Researcher: This site mixes charged and amide side chains with small hydrophobic patches, mostly on helices, so a binder must cover nonpolar surface without stranding polar groups. The target is a putative chromosome region maintenance protein from Ecdysozoa, possibly one domain of it, and the binder is an antibody Fv.

Target: MADQATKLLDFSEKLDINLLDNIVTCMYSGSGEQQKLAQEILTHLKEHPEAWTRVDTILEYSNNLQTKYFALQILEQVIKTRWKVLPRNQCDDKRFFNKKYIVA

Starting binder: VH: QVQLVQSGSEVKKPGASVTVSCKASGYISPYALIHWVRQAPGQGLEWIGWIITGIDMINYGQKFEDRVSMTRETSISTAYMELRSLRSDDTAVYYCLTVRHRSDLESVYWGQGTLVTVSS VL: DIQMTQSPSTLSASVGDRVTITCRASQTVDDYLAWYQQKPGKAPNILIYKTSSRENGVPARFSGGGSGTEFTLTISGLQPDDFATYYCQQSYDVRTTFGQGTKVEIK

Co-folded model of the target and the binder:
């Protein structure tokens, strides 16, 4: 799992949605060292400078609600730090996110 | 292509420490795991732990948690494994290895091995 | 940790034989199972990854199978070059583990 999970951080490779779903599930429903690994990988993925490039793919192709929530967390982080550089094709997700999280 | 080159053999006394280095040539992802594995004479393979080269994450085998430390120096593509409080049954060949994934393919690269002899 | 138990520990066979090595995990490892071959004085070489995927350059007489907790390495038509020690390895858990090894000897 560890060798496979770090593939998610390699932005030169195609995003493996099934792997991402498995790692997200491990973070939310797992325990012990596997949960800790999943949390670390997903934190580094969310903080990766190119993370925003994955959001559309995740929201379109993942069938896992927790994974889609993770994608929205990436979008939230971009909004807080990089609002003006966010691609326009993310606008529907951003508006949905703002309604849900940024009521103020 | 990746090559892993390890430091030379070591002779140590019980109670001492040893550090083995593993230098990668060629491209290594900053997210690659470097595993350490040992093999005592005539025995099987025993996993010691792994470290990720570019992020601060480490995992040790339960047998080694109190005696092993793994570090890395990313600027020279080198990983290190220190084993402390050496005993005669720590005599083994120590290997580093890494796994490279490309699409659905997997490649495994092993270092040449480092013999550590612990004798009184 | 997930324990990997290989059987047999030693196997005597003749050239041309079909041999099967079994690896049992103490809990599921899905398909995160690899097989290695090691000859004296050398580092191990991977033969099979992900249960049944043959590494580049590995002869077709080597095949892997199984799932979950029970896995096999089969050598169909044993060759002189195949007398070696074989190890299974699980990489499902954060802490990867090896089987104790199976030595394949000439009969």
């Amino acid at each position: 799992m560890a060798d496979q999970a770090t593939k998610l951080l390699d932005f030169s490779e195609k995003l493996d949605i099934n792997l991402l779903d498995n790692i997200v599930t491990c973070m939310y429903s797992g325990s012990g060292e596997q949960q800790k690994l999943a949390q670390e990988i997903l934190t580094h993925l969310k903080e990766h400078p190119e993370a925003w490039t994955r959001v559309d793919t995740i929201l379109e192709y993942s069938n896992n609600l927790q994974t889609k929530y993770f994608a929205l967390q990436i979008l939230e982080q971009v909004i807080k730090t990089r609002w003006k550089v966010l691609p326009r094709n993310q606008c529907d997700d951003k508006r949905f996110f703002n309604k849900k999280y940024i009521v103020a | 292509q990746v090559q892993l080159v390890q430091s030379g053999s070591e002779v140590k006394k019980p109670g001492a420490s040893v550090t083995v280095s593993c230098k990668a040539s060629g491209y290594i992802s900053p997210y690659a795991l470097i595993h350490w594995v040992r093999q005592a004479p005539g025995q099987g393979l025993e996993w010691i732990g792994w470290i990720i080269t570019g992020i601060d994450m480490i995992n040790y085998g339960q047998k080694f948690e109190d005696r092993v430390s793994m570090t890395r120096e990313t600027s020279i593509s080198t990983a290190y494994m220190e084993l402390r409080s050496l005993r005669s049954d720590d005599t083994a060949v120590y290997y580093c290895l890494t796994v490279r994934h490309r699409s659905d393919l997997e490649s495994v690269y092993w270092g040449q091995g480092t013999l550590v002899t612990v004798s009184s | 940790d997930i324990q990997m138990t290989q059987s047999p520990s030693t196997l005597s066979a003749s050239v041309g034989d079909r041999v099967t090595i079994t690896c049992r995990a103490s809990q599921t490892v899905d398909d995160y199972l690899a097989w290695y071959q090691q000859k004296p004085g050398k580092a191990p070489n991977i033969l099979i990854y992900k249960t049944s995927s043959r590494e580049n350059g590995v002869p077709a007489r080597f095949s892997g199978g199984g799932s979950g907790t029970e896995f096999t390495l089969t050598i169909s038509g044993l060759q002189p070059d195949d007398f070696a020690t074989y190890y299974c390895q699980q990489s499902y858990d954060v802490r990867t583990t090896f089987g104790q090894g199976t030595k394949v000897e000439i009969k």

Modeller: All structures and binding effects here are predictions, not experimental findings. Numbering is sequential along each chain. Binder residues are marked heavy or light, and unmarked ones are the target's. The baseline is the best design so far.

Researcher: Light V94, in CDR-L3, rests against E33, Q34 and L37. How does light V94T stack up against the baseline?

Modeller: Roughly level in predicted binding, so valine stays. Threonine keeps those contacts and hydrogen-bonds to E33. Its similar branched shape probably lets it stand in.

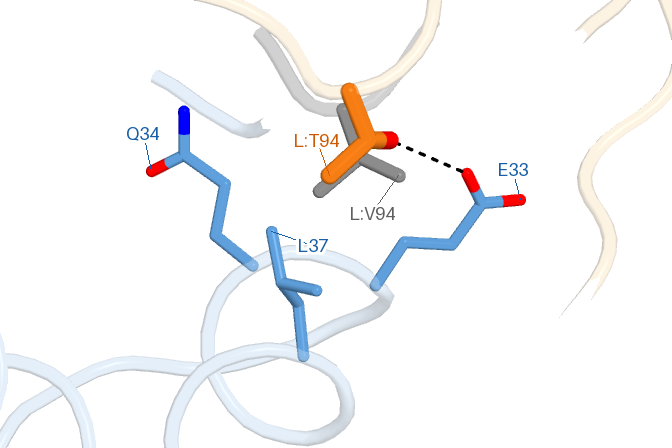
Light V94T beside E33, Q34 and L37, with the old side chain gray, the new one orange and target residues blue. These views use one predicted model apiece and draw its polar contacts as dashes; some don't hold up in repeat predictions, and the text doesn't count them.

Researcher: Heavy Y31, in CDR-H1, lies against L9 and has a backbone hydrogen bond to T6. I need a binder at least as good as the baseline. Does heavy Y31S clear that bar?

Modeller: No, it is predicted to fall far short. No reliable pose emerges, though serine is plausibly too small to replace the ring against L9.

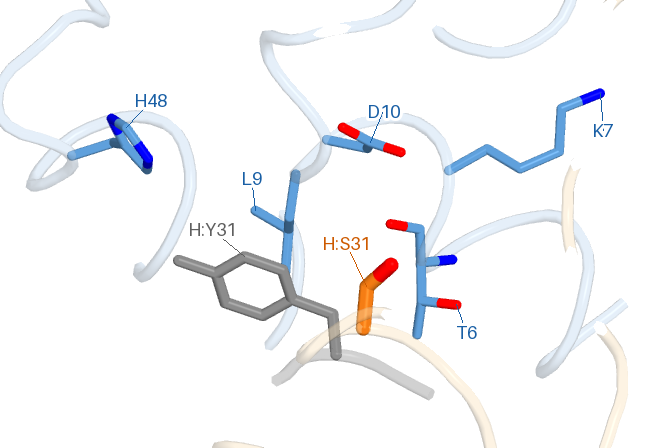
Heavy Y31S, overlaid on the baseline pose, near T6 and L9.

Researcher: What would you anticipate from heavy Y31L, at that same contact with T6 and L9?

Modeller: A large decline in predicted binding. The binder's placement is again uncertain, but hydrophobicity alone seems unable to substitute for the flat tyrosine ring.

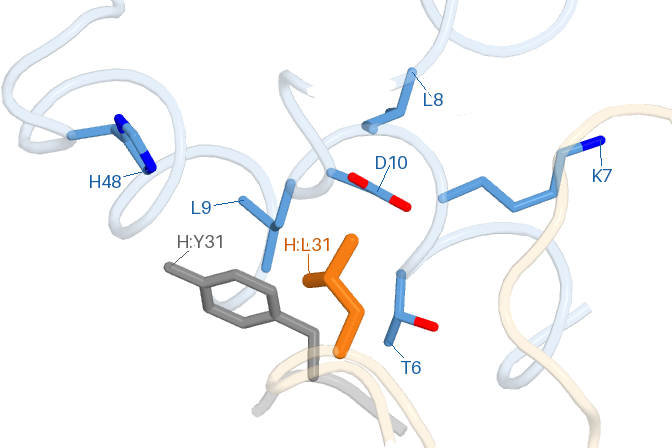
Heavy Y31L, overlaid on the baseline pose, near T6, L8 and L9.

Researcher: Light S91, in CDR-L3, hydrogen-bonds to M1, backbone to backbone. How does light S91L compare?

Modeller: About level in modelled binding, and serine stays. The bond persists, probably because it needs no particular side chain.

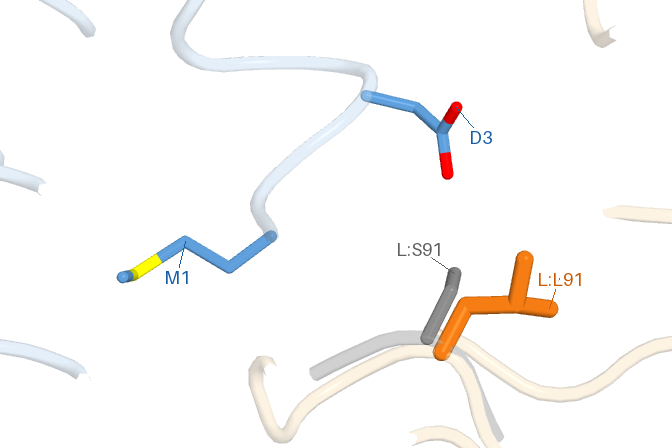
Light S91L with M1 and D3.

Researcher: Heavy L33, in CDR-H1, touches A2, D3 and T6. Does heavy L33R at least match the baseline?

Modeller: No, its predicted binding falls short. Arginine forms a salt bridge with D3 and a hydrogen bond to A2's backbone, and the light chain gains contacts. However, heavy W50 loses its packing against A2, as do heavy V99 and heavy H101 against D3. Accommodating the long side chain may cost more than the charge pair returns.

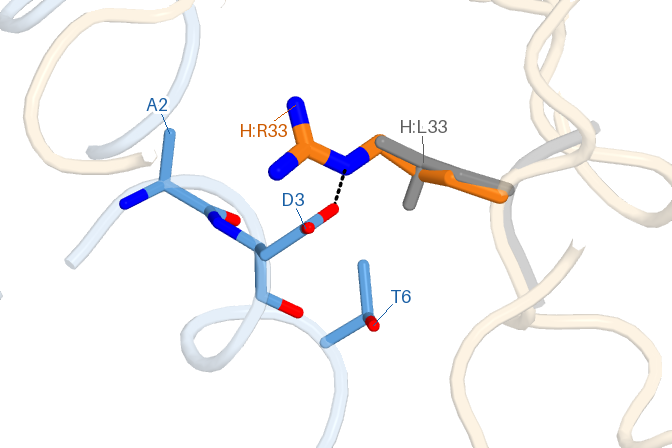
Heavy L33R with A2, D3 and T6.

Researcher: Light Y92, in CDR-L3, has a backbone hydrogen bond to Q34. What do you expect from light Y92W?

Modeller: Essentially no predicted change, so tyrosine stays. Tryptophan only grazes M1 and Q34, while light Y32 gains contact with M1, perhaps offsetting the missing bond.

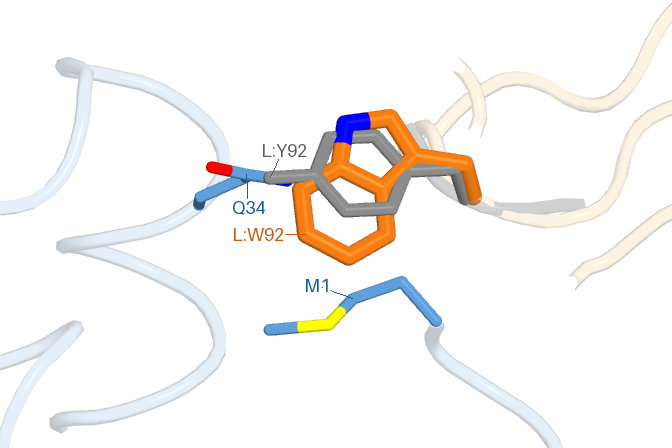
Light Y92W with M1 and Q34.

Researcher: Back to heavy L33, against A2, D3 and T6. Where does heavy L33E stand?

Modeller: Far behind the baseline in predicted binding. There is no dependable pose to inspect, but a carboxylate beside D3 would probably be repelled.

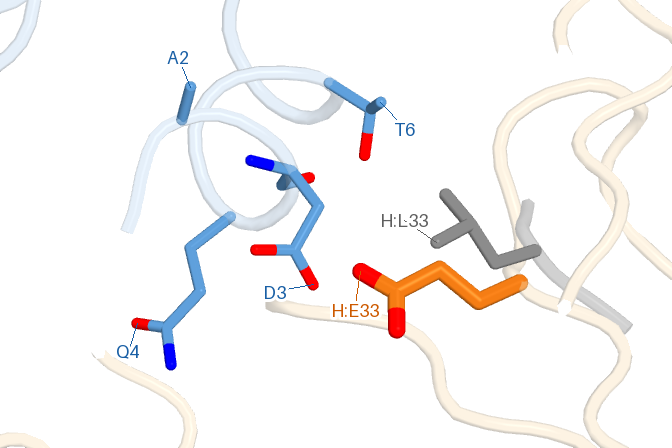
Heavy L33E with A2, D3, Q4 and T6.

Researcher: Light V94S replaces the valine touching E33, Q34 and L37. Does it meet the bar?

Modeller: No, it is predicted to fall short, and its placement is unresolved. Since threonine is tolerated, the likely cost is losing the branched shape, more than adding a hydroxyl.

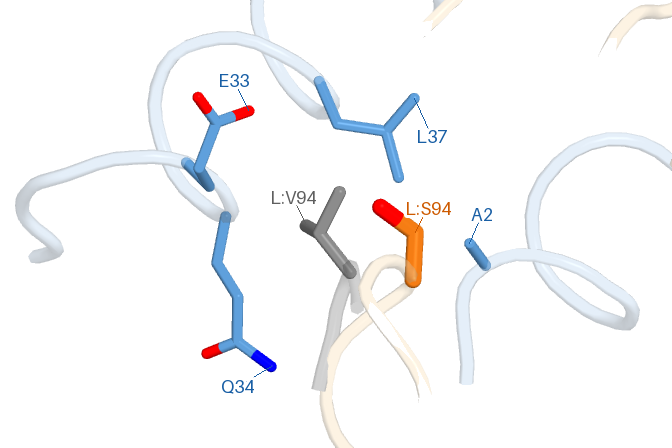
Light V94S with A2, E33, Q34 and L37.

Researcher: Heavy E106, in CDR-H3, only brushes Q4. What should heavy E106I do?

Modeller: Leave computed binding about the same, so the starting design remains the baseline. Isoleucine finds no lasting target contact, suggesting a peripheral position. Hydrogen bonds appear from heavy S103's backbone to K7 and from light Y32 to Q4, without evident benefit.

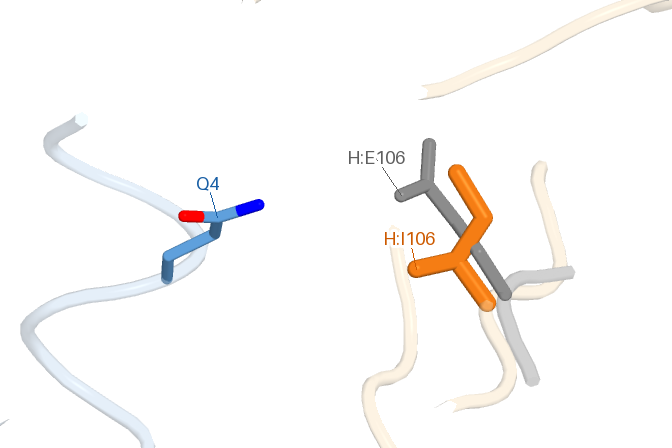
Heavy E106I with Q4.

Researcher: Heavy H101, also in CDR-H3, sits against D3 and K7 and hydrogen-bonds to D3's backbone. How does heavy H101W stack up?

Modeller: Ahead in predicted binding, and it becomes the baseline. Tryptophan lies against Q4 and K7, without that hydrogen bond. Heavy D104 gains a salt bridge with K7, heavy I52 meets T6, and heavy H35 packs against D3. Meanwhile, heavy Y31 loses its bond to T6 and heavy L33 leaves D3. The broader ring and new contacts probably outweigh those losses.

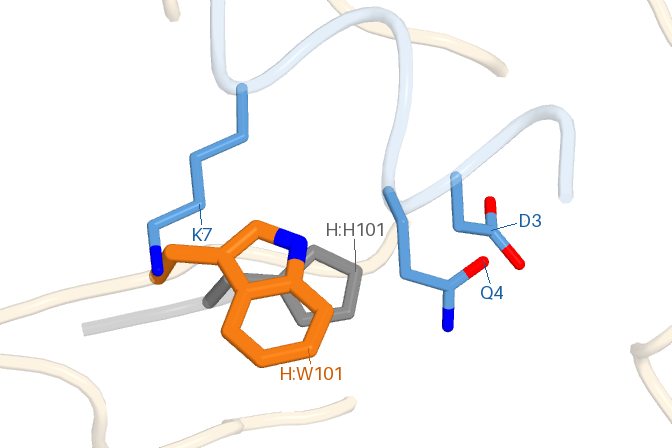
Heavy H101W with D3, Q4 and K7.

Researcher: In this baseline, heavy M57 of CDR-H2 stretches across K36, L37 and E40. Is the heavy M57N design at least as good?

Modeller: No, modelled binding falls far short. Asparagine hydrogen-bonds to E40, but the binder shifts, losing hydrogen bonds from heavy H35 to D3 and from heavy N59 to E33, plus heavy L33's contact with A2. Methionine's nonpolar reach likely helps seat the whole interface.

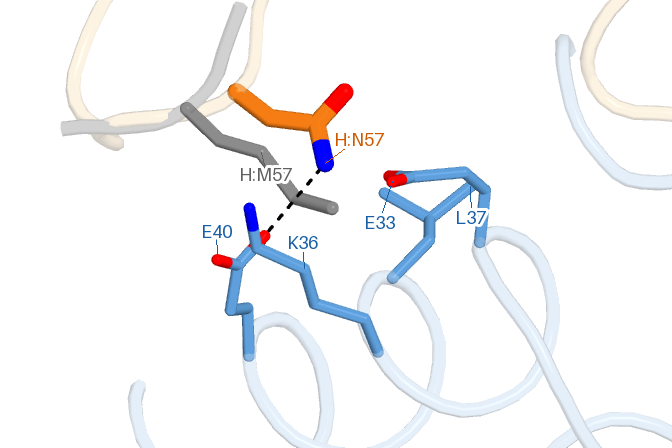
Heavy M57N with E33, K36, L37 and E40.

Researcher: Light V94 now touches E33 and Q34. What outcome would you anticipate for light V94Y?

Modeller: A steep predicted decline. With no trustworthy pose, I can only infer that the ring is too bulky for a spot that accepts valine or threonine.

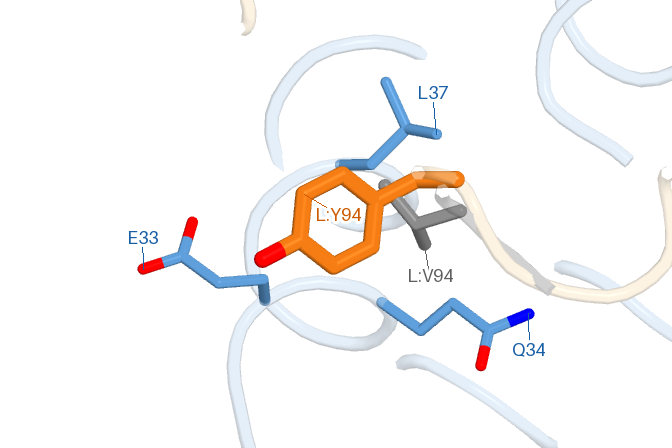
Light V94Y with E33, Q34 and L37.

Researcher: Heavy L33 now contacts A2 and T6. How does heavy L33V compare with the baseline?

Modeller: Far ahead in predicted binding, so it joins heavy H101W in the baseline. Valine itself touches only A2. Elsewhere, heavy W50 reaches L37, heavy I55 reaches I41, and heavy W101 trades its Q4 contact for a hydrogen bond to D3's backbone, though heavy H35 loses packing against D3. A shorter, uncharged side chain may let its neighbours settle more closely onto the target.

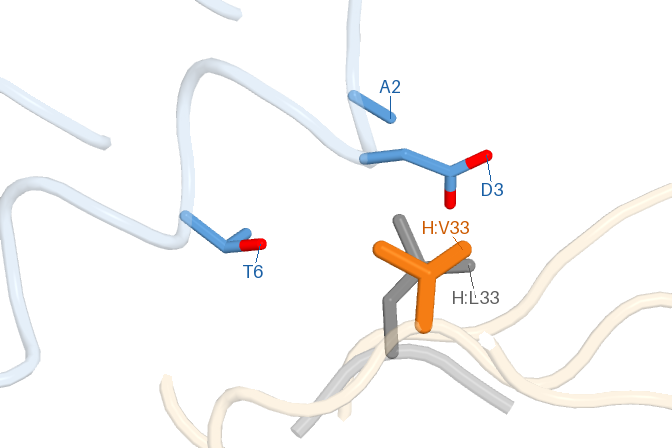
Heavy L33V with A2, D3 and T6.

Researcher: Light Y92's backbone now hydrogen-bonds to that of M1. Does light Y92F clear the bar?

Modeller: Yes, it is predicted to match the baseline, which stays unchanged. The backbone bond survives, so the hydroxyl appears dispensable.

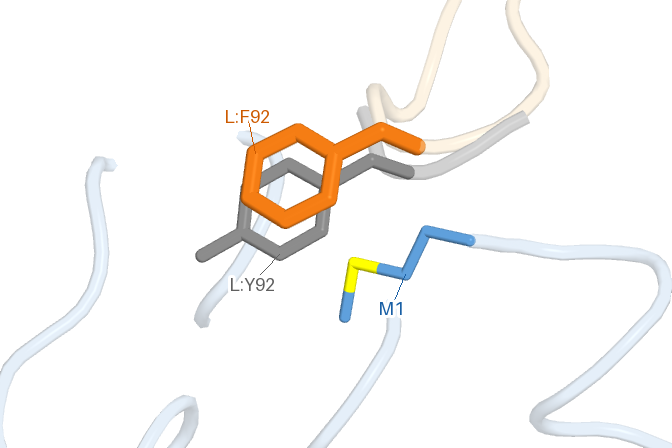
Light Y92F with M1.

Researcher: What do you expect if light V94E replaces the valine beside E33 and Q34?

Modeller: A large drop in predicted binding. Glutamate touches only E33. Light S91's hydrogen bond to Q4, light Y92's to M1 and heavy W50's contact with L37 all disappear, despite some heavy-chain gains around D3, Q4 and T6. Repulsion from E33 probably unsettles the loop.

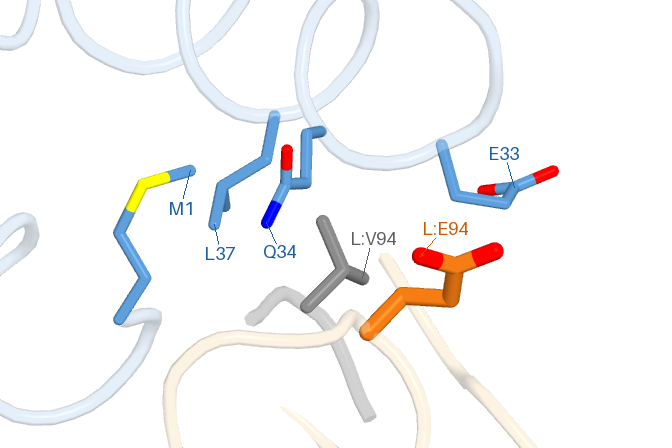
Light V94E with M1, E33, Q34 and L37.

Researcher: Which design comes out best overall?

Modeller: Heavy H101W + heavy L33V, predicted to bind far better than the start, with a confidently modelled interface.

Final binder: VH: QVQLVQSGSEVKKPGASVTVSCKASGYISPYAVIHWVRQAPGQGLEWIGWIITGIDMINYGQKFEDRVSMTRETSISTAYMELRSLRSDDTAVYYCLTVRWRSDLESVYWGQGTLVTVSS VL: DIQMTQSPSTLSASVGDRVTITCRASQTVDDYLAWYQQKPGKAPNILIYKTSSRENGVPARFSGGGSGTEFTLTISGLQPDDFATYYCQQSYDVRTTFGQGTKVEIK

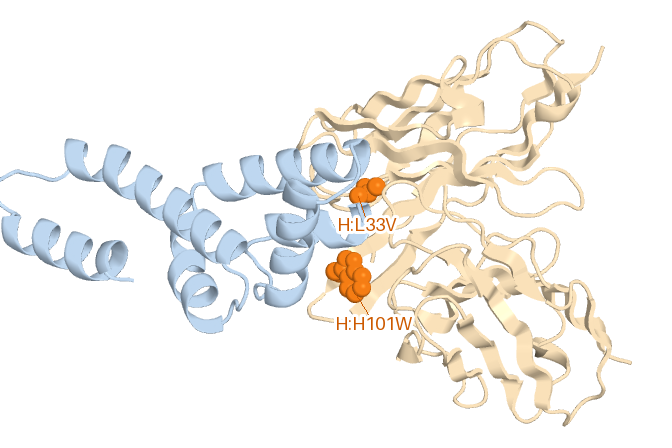
The final complex, with the target pale blue, the binder pale orange and the side chains of heavy V33 and heavy W101 as orange spheres.

Researcher: What does this target want from a binder?

Modeller: Around A2 to L9, the predictions favor compact valine at heavy 33, tryptophan at heavy 101 and tyrosine at heavy 31, with heavy H35 hydrogen-bonding to D3. The evidence for that valine comes only with the tryptophan present. Along K36 to H44, they favor nonpolar coverage from heavy M57, supported by heavy W50 and heavy I55. Beside E33 and Q34, light 94 does best with a small branched residue, valine or threonine. Light 91 and light 92 hold M1 through their backbones and, like heavy 106, tolerate the replacements tried.

The predictions argue against arginine or glutamate at heavy 33, serine or leucine at heavy 31, asparagine at heavy 57, and serine, tyrosine or glutamate at light 94. They favor preserving close packing over adding a salt bridge or hydrogen bond that disturbs it.